Designing a minibinder against barrier-to-autointegration factor 1

The binder covered a patch of helices and neighbouring loops on barrier-to-autointegration factor 1 from Plakobranchus ocellatus, a surface mixing aromatic, aliphatic and charged side chains.

Target sequence: MTSRSKKSEDFQNEPIEDKLVSEVPGIGKTLGVKLASADIDKAYKVLAQFLMCDKKDAKFKDWLQKTCKANEEQQRDCFDAMKDWCSQHGL

Starting binder, 66 residues: SIRRYYHPQVTIADALEFLVKDPALKARIANVIRRLRSSLKNGDFSDEDLLEATREVKADAFRELQ

Backbone model:
């Protein structure tokens, strides 16, 4: 759980493009459906919210929990994915 | 490679277009997105002003969001 998964490594190394929200590390089908109901149906929209939170750990995790009831592990995985993608791609 | 550089610019621009409220800035971002996607589709990276335009709309978008 604490080690980096292939999903996490692939995500940070790839373009986001039109990826569904459920392709984001930490976001599976169940959380993806909840996020999509709040109009966050694409991975790039999760990135948008991460940027709105000024990339801050606590702010982003709080938004994620309130929006789709992500648990602590899901929050961490998603935050790390956004942070790592931004670092890898010059943001 | 230049293609690898272009792909994240599209994603960042998509995110910023989603966030920005100012219609004029949204339109400028949309134009940049269209040009970046066209370059990627055609494999034509000869538009020398496109990366400058991309940097400019990103700077303006982040300024609005502060």
């Amino acid at each position: 759980m604490t080690s980096r998964s292939k999903k996490s490594e692939d995500f940070q190394n790839e373009p986001i493009e039109d990826k569904l929200v459920s392709e984001v590390p930490g976001i599976g089908k169940t959380l993806g459906v909840k996020l999509a109901s709040a109009d966050i149906d694409k991975a790039y929209k999760v990135l948008a919210q991460f940027l709105m939170c000024d990339k801050k750990d606590a702010k982003f995790k709080d938004w994620l929990q309130k929006t789709c009831k992500a648990n602590e592990e899901q929050q961490r995985d998603c935050f790390d994915a956004m942070k790592d993608w931004c670092s890898q791609h010059g943001l | 490679s230049i293609r690898r550089y272009y792909h994240p610019q599209v994603t960042i621009a998509d995110a910023l277009e989603f966030l920005v409220k100012d219609p004029a800035l949204k339109a400028r971002i949309a134009n940049v997105i269209r040009r970046l996607r066209s370059s990627l589709k055609n494999g034509d990276f000869s538009d020398e002003d496109l990366l400058e335009a991309t940097r400019e709309v990103k700077a303006d978008a982040f300024r609005e969001l502060q």

Most of the starting contacts came from the binder's first helix. Each variant was compared with the parent, meaning the best design up to that point. All structures and changes in binding described here were computed, and none was measured.

1. T11E, F18I and F62M together were predicted to hurt binding badly. In the parent, Thr11 lay against the target's Ile16 and Trp85, and Phe18 against its Ile40, Lys45 and Ala48, while Phe62 in the third helix had no lasting contact. The variant could not be placed reliably, and no single replacement could be blamed.

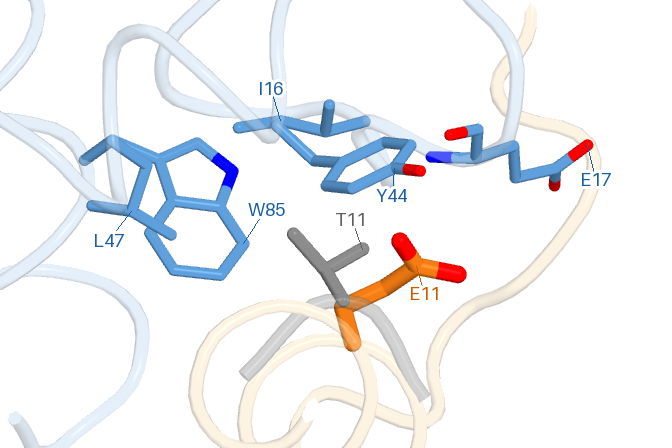
T11E overlaid on the parent's pose near target Ile16 and Trp85, with the old side chain gray, the new one orange and target residues blue. Dashes in these pictures mark polar contacts in a single prediction; the text goes by what most predictions agree on, which may be fewer bonds.

2. The modelled affinity of the T11S, I12M and F62H variant came out far behind the parent's. Binder Ile12 had rested on the target's Trp85 and Leu91, beside Thr11. No dependable binding arrangement emerged, perhaps because two branched side chains around Trp85 were lost at once.

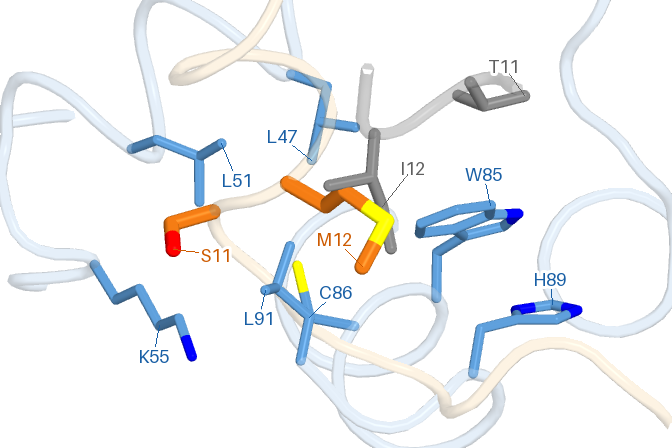
T11S and I12M on the parent's pose, near target Trp85, His89 and Leu91.

3. The F18E variant was predicted to bind far less tightly than the parent. This replacement alone left the complex uncertain. A carboxylate was probably a poor substitute for a ring covering the target's Ile40, Ala48 and Lys45, despite the lysine's positive charge.

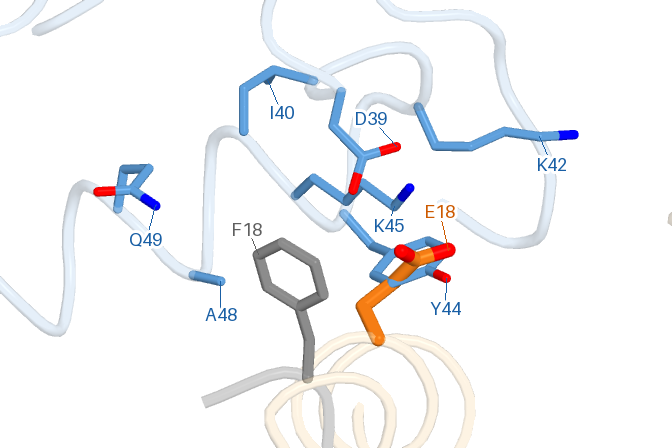
F18E on the parent's pose, near target Ile40, Lys45 and Ala48.

4. L19S with F62M seemed, in the prediction, to weaken binding greatly. Leu19 of the first helix had touched the target's Ala48 and Met52, and the variant had no clear placement. Losing that nonpolar contact to a small polar serine was the likelier cause, although it was not isolated.

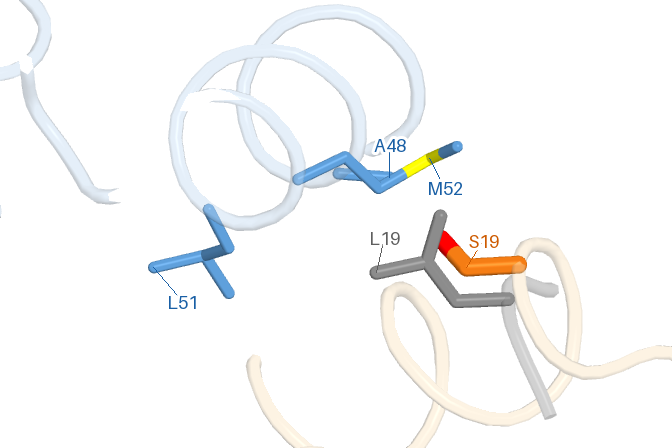
L19S beside target Ala48, Leu51 and Met52.

5. With T11E alone, computed affinity fell far behind the parent's. The binder again lacked a trustworthy position. Threonine had fitted against the target's Ile16 and Trp85, where a longer, charged glutamate would presumably be costly to bury.

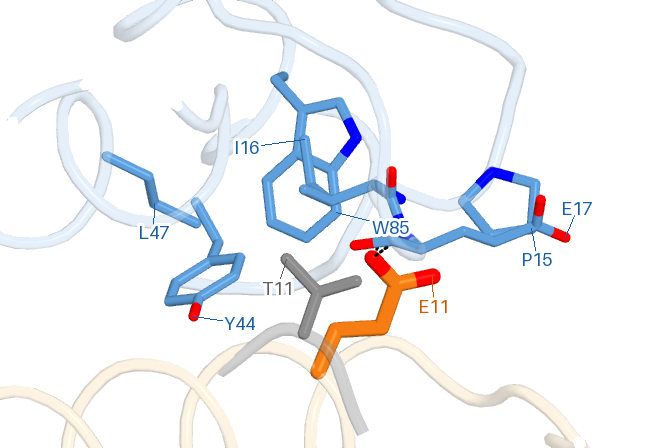
T11E among target Ile16, Glu17 and Trp85.

6. The P8L and D47S variant was expected to bind more tightly than the parent. Leu8 in the first helix met the target's Trp85 and His89, as proline had, while binder loop position 47 made no regular contact before or after. Leucine may have covered those rings better or steadied the helix, but the replacements were not tested separately. Both were carried forward.

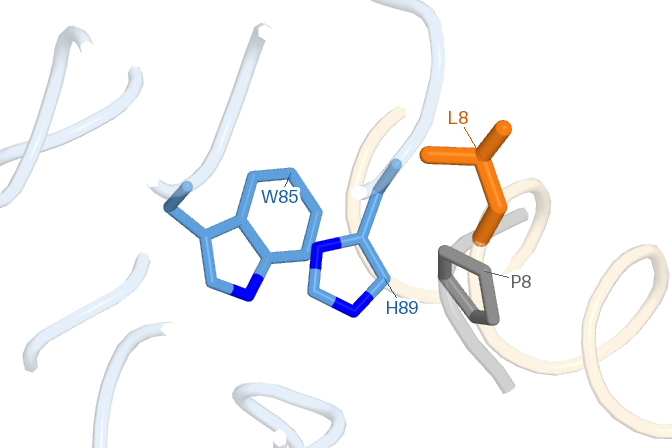
P8L beside target Trp85 and His89.

7. R4I, D14S and A15V together were predicted to help binding. Binder Arg4 had only grazed the target's Asn13, Gln88 and His89, and Ile4 made no lasting contact. Ser14 kept aspartate's contact with target Tyr44, while Val15 reached the target's Tyr44 and Leu47 as well as Ala48. Target Glu17 also gained a hydrogen bond from binder His7, a contact with Val10 and a hydrogen bond from Thr11 to its backbone. All three replacements entered the parent, with their separate contributions unresolved.

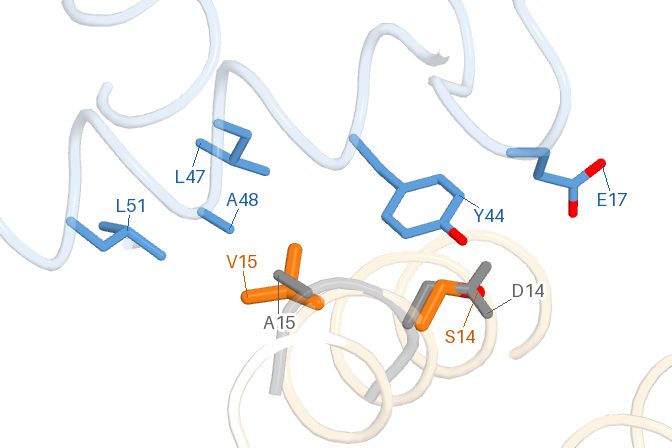
A15V and D14S near target Glu17, Tyr44, Leu47 and Ala48.

8. The computed affinity of the F18D variant came out far behind that of the new parent. No credible complex was obtained. Like glutamate, aspartate offered charge where the target's Ile40 and Ala48 apparently called for a broad nonpolar surface.

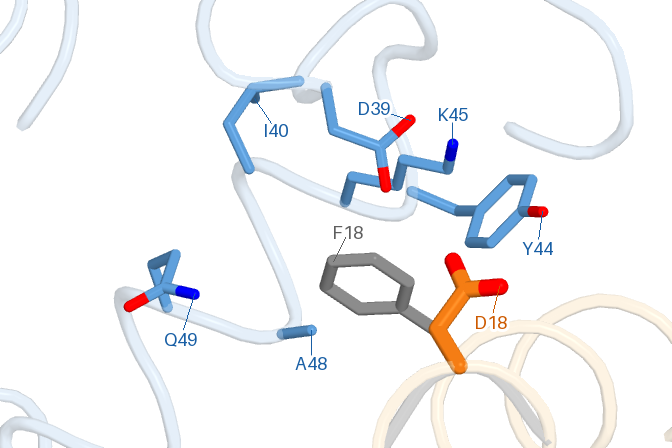
F18D on the parent's pose, near target Ile40, Lys45 and Ala48.

9. The L8I and R37Q variant was modelled as binding much less tightly than the parent. Leu8 in this parent touched target Trp85, and Ile8 added the target's Pro15 and His89. Binder Thr11 gained a hydrogen bond to the backbone of target Ile16, and binder Phe62 reached target Leu91. However, Gln37 in the second helix lost arginine's salt bridge to target Asp18. That loss, or isoleucine's weaker preference for helices, may have outweighed the added contacts.

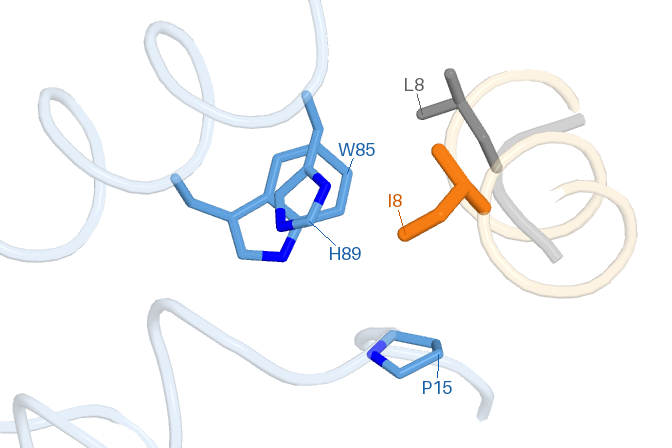
L8I beside target Pro15, Trp85 and His89.

10. F18W with L19Q was predicted to damage binding severely. The parent's contacts from target Ile40 across to Met52 gave way to an uncertain arrangement. Tryptophan may have been too bulky, glutamine too polar, or both.

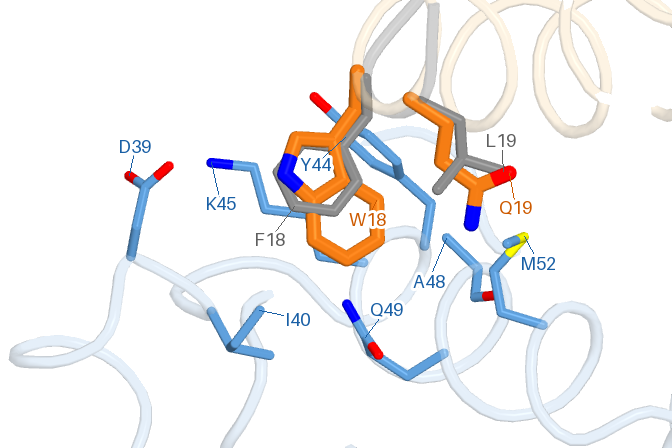
F18W and L19Q on the parent's pose, near target Ile40, Lys45, Ala48 and Met52.

11. For V15N, modelled affinity trailed the parent's by a wide margin. Valine had sat against the target's Tyr44, Leu47 and Ala48, whereas the variant found no convincing fit. Asparagine is similar in size, so its polar amide was probably ill suited to this hydrophobic spot.

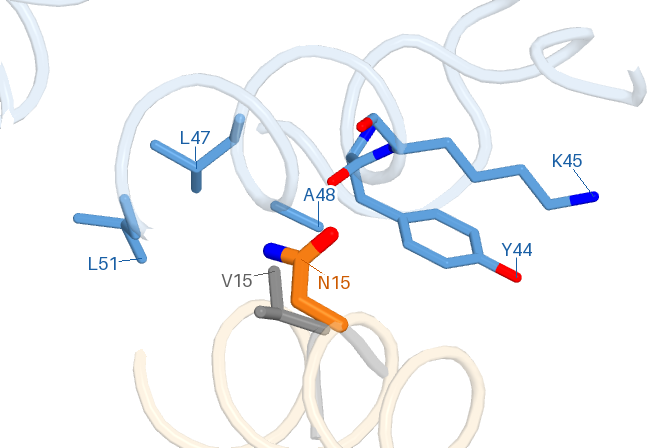
V15N on the parent's pose, near target Tyr44, Leu47 and Ala48.

12. The L19F, R37V and L40E variant was expected to bind far more weakly than the parent. Its placement was unreliable, with several possible causes. Phe19 could have crowded the target's Ala48 and Met52, Val37 could not form the salt bridge to target Asp18, and Glu40 put a like charge where leucine had brushed target Glu17.

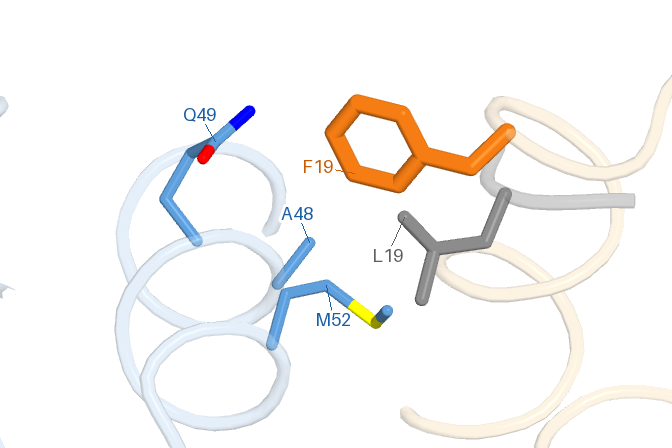
L19F beside target Ala48, Gln49 and Met52.

13. V10A with L19K appeared to hurt predicted binding sharply. Binder Val10 had leaned on target Glu17, and Leu19 on the target's Ala48 and Met52. Shortening the first or charging the second could explain why no well-defined complex remained.

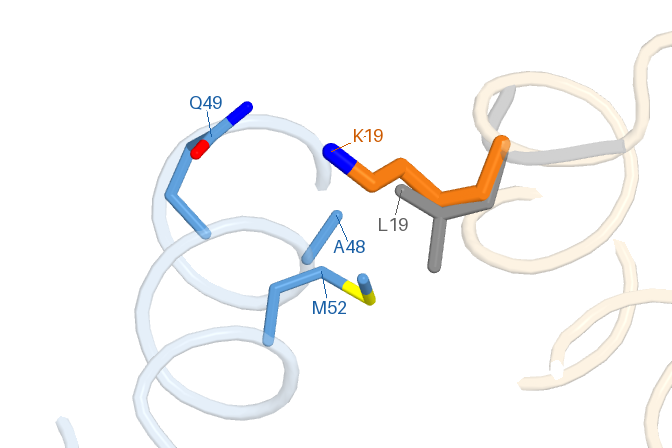
L19K on the parent's pose, near target Ala48, Gln49 and Met52.

14. The computed affinity of the T11Y and F18K variant came out far below the parent's. The binder sat differently: Tyr11 left threonine's site at the target's Ile16 and Trp85 for its Lys45, Ala48, Gln49 and Met52, hydrogen bonding to Gln49. Lys18 held no stable contact. Tyrosine thus occupied part of phenylalanine's former site, apparently without making up for what was lost.

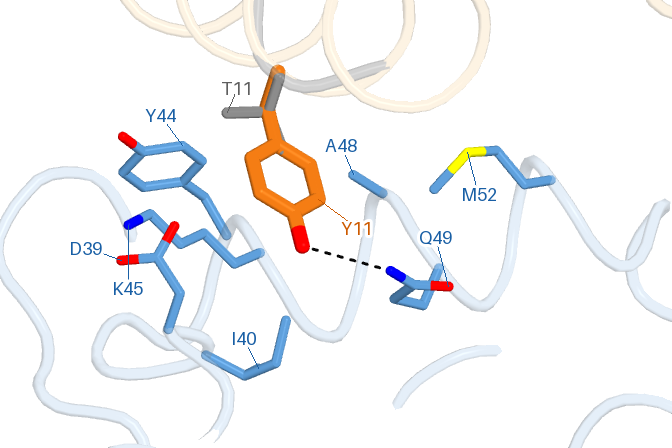
T11Y near target Lys45, Ala48, Gln49 and Met52, with the parent laid onto the variant's pose.

15. The V15M and L19W variant was predicted to bind much less tightly than the parent. Binder positions 15 and 19 lay one helical turn apart, both touching target Ala48. The variant could not be positioned with confidence, plausibly because the larger side chains held the helix away from the surface.

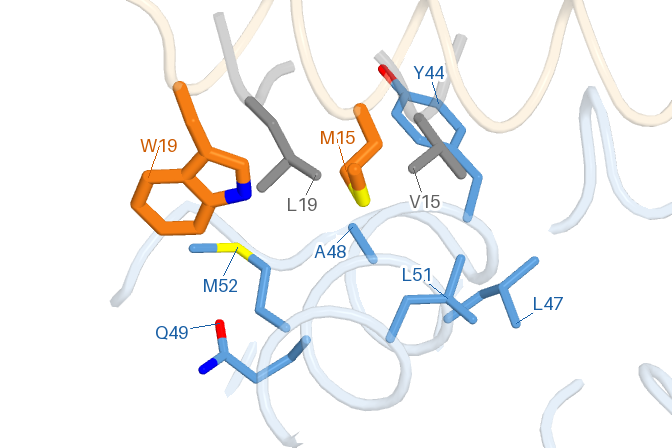
V15M and L19W near target Tyr44, Leu47, Ala48 and Met52.

16. S14D with V15A, restoring two starting residues, was predicted to hurt binding greatly. Asp14 still touched target Tyr44, but Ala15 kept only target Ala48. The links from binder His7, Val10 and Thr11 to target Glu17 all disappeared, possibly because aspartate repelled that glutamate.

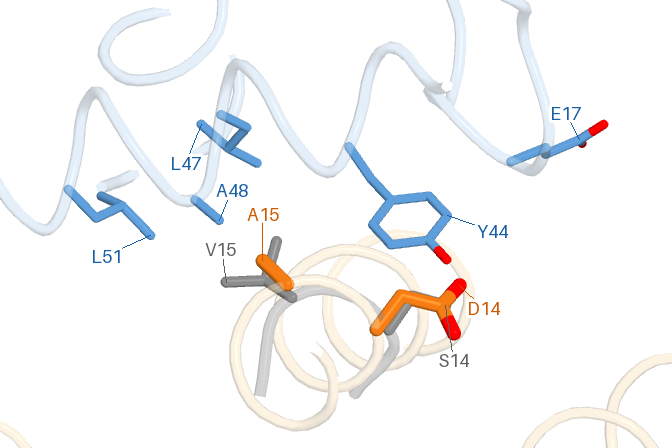
V15A and S14D near target Glu17, Tyr44, Leu47 and Ala48.

17. With V15A alone, modelled affinity came out far ahead of the parent's, and the replacement was kept. Ala15 gave up target Tyr44 but retained Leu47 and Ala48. The contacts did not explain the gain, though a small, helix-favouring alanine may have seated the helix more comfortably. This variant differed from the previous one only at position 14, so serine was strongly favored over aspartate there.

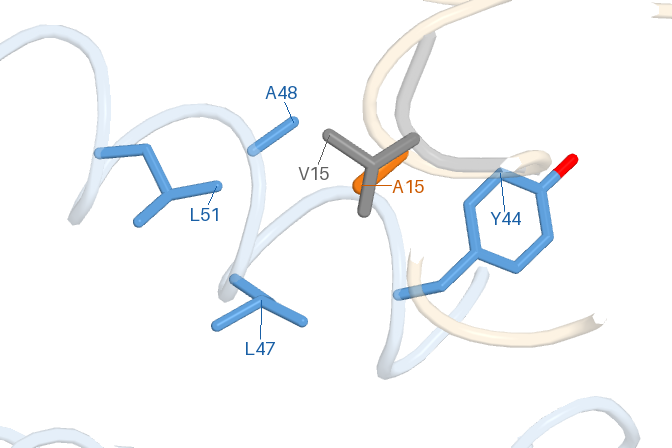
V15A beside target Tyr44, Leu47 and Ala48.

18. The H7R, S14I and A15W variant was expected to bind far less tightly than the new parent. Binder His7 had touched target Pro15 and hydrogen bonded to Glu17, while Ser14 and Ala15 had faced the target's Tyr44, Leu47 and Ala48. No reliable complex resulted. Tryptophan in alanine's small space was a likely cause, though the other replacements may have contributed.

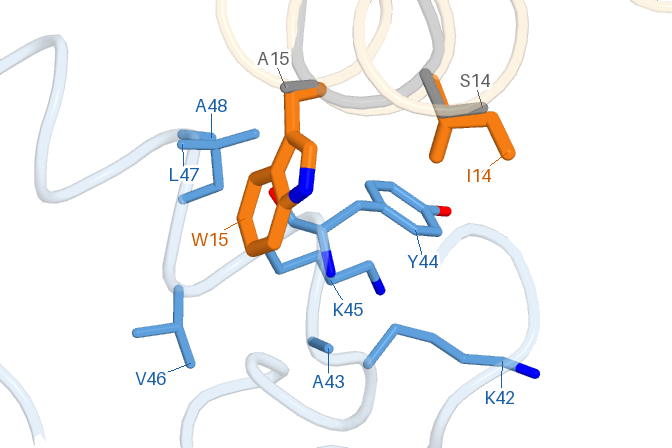
A15W and S14I on the parent's pose, near target Tyr44, Leu47 and Ala48.

The best design overall was variant 17, predicted to bind far better than the start and with a confidently modelled interface. It carried R4I, P8L, D14S and D47S, with position 15 returned to alanine.

Final sequence: SIRIYYHLQVTIASALEFLVKDPALKARIANVIRRLRSSLKNGDFSSEDLLEATREVKADAFRELQ

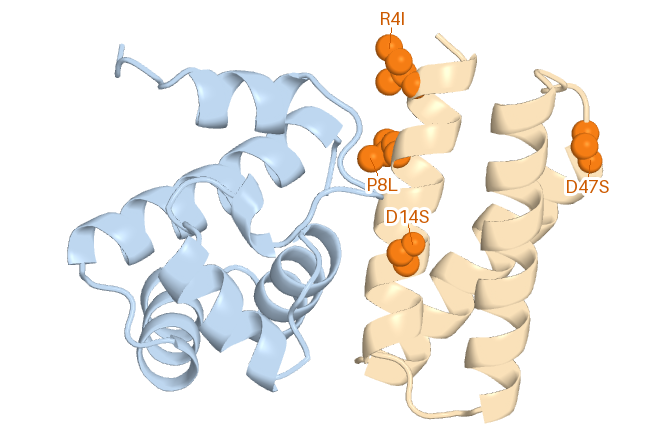
The whole final complex, with the target pale blue, the binder pale orange and side chains that differ from the start as orange spheres.

For this target, the predictions favored a first helix with a closely fitted, mostly nonpolar face. Binder Phe18 and Leu19 covered the target's Ile40, Lys45, Ala48 and Met52, and binder Leu8, Thr11 and Ile12 covered the region around its Ile16, Trp85, His89 and Leu91. Between these groups, small uncharged residues did best: Ser14 against target Tyr44, and Ala15 against target Leu47 and Ala48. At the target's acidic loop, the favored design kept His7 and Val10 against Glu17 and paired Arg37 with Asp18, although none of these binder residues was varied alone.

The predictions most clearly disfavored acidic residues at binder positions 11, 14 and 18, and asparagine at 15, where even valine fell well short of alanine. Combined replacements also argued, less directly, against bulky residues at 15 and against polar or aromatic substitutes for Leu19. Added contacts alone were a poor guide to predicted affinity.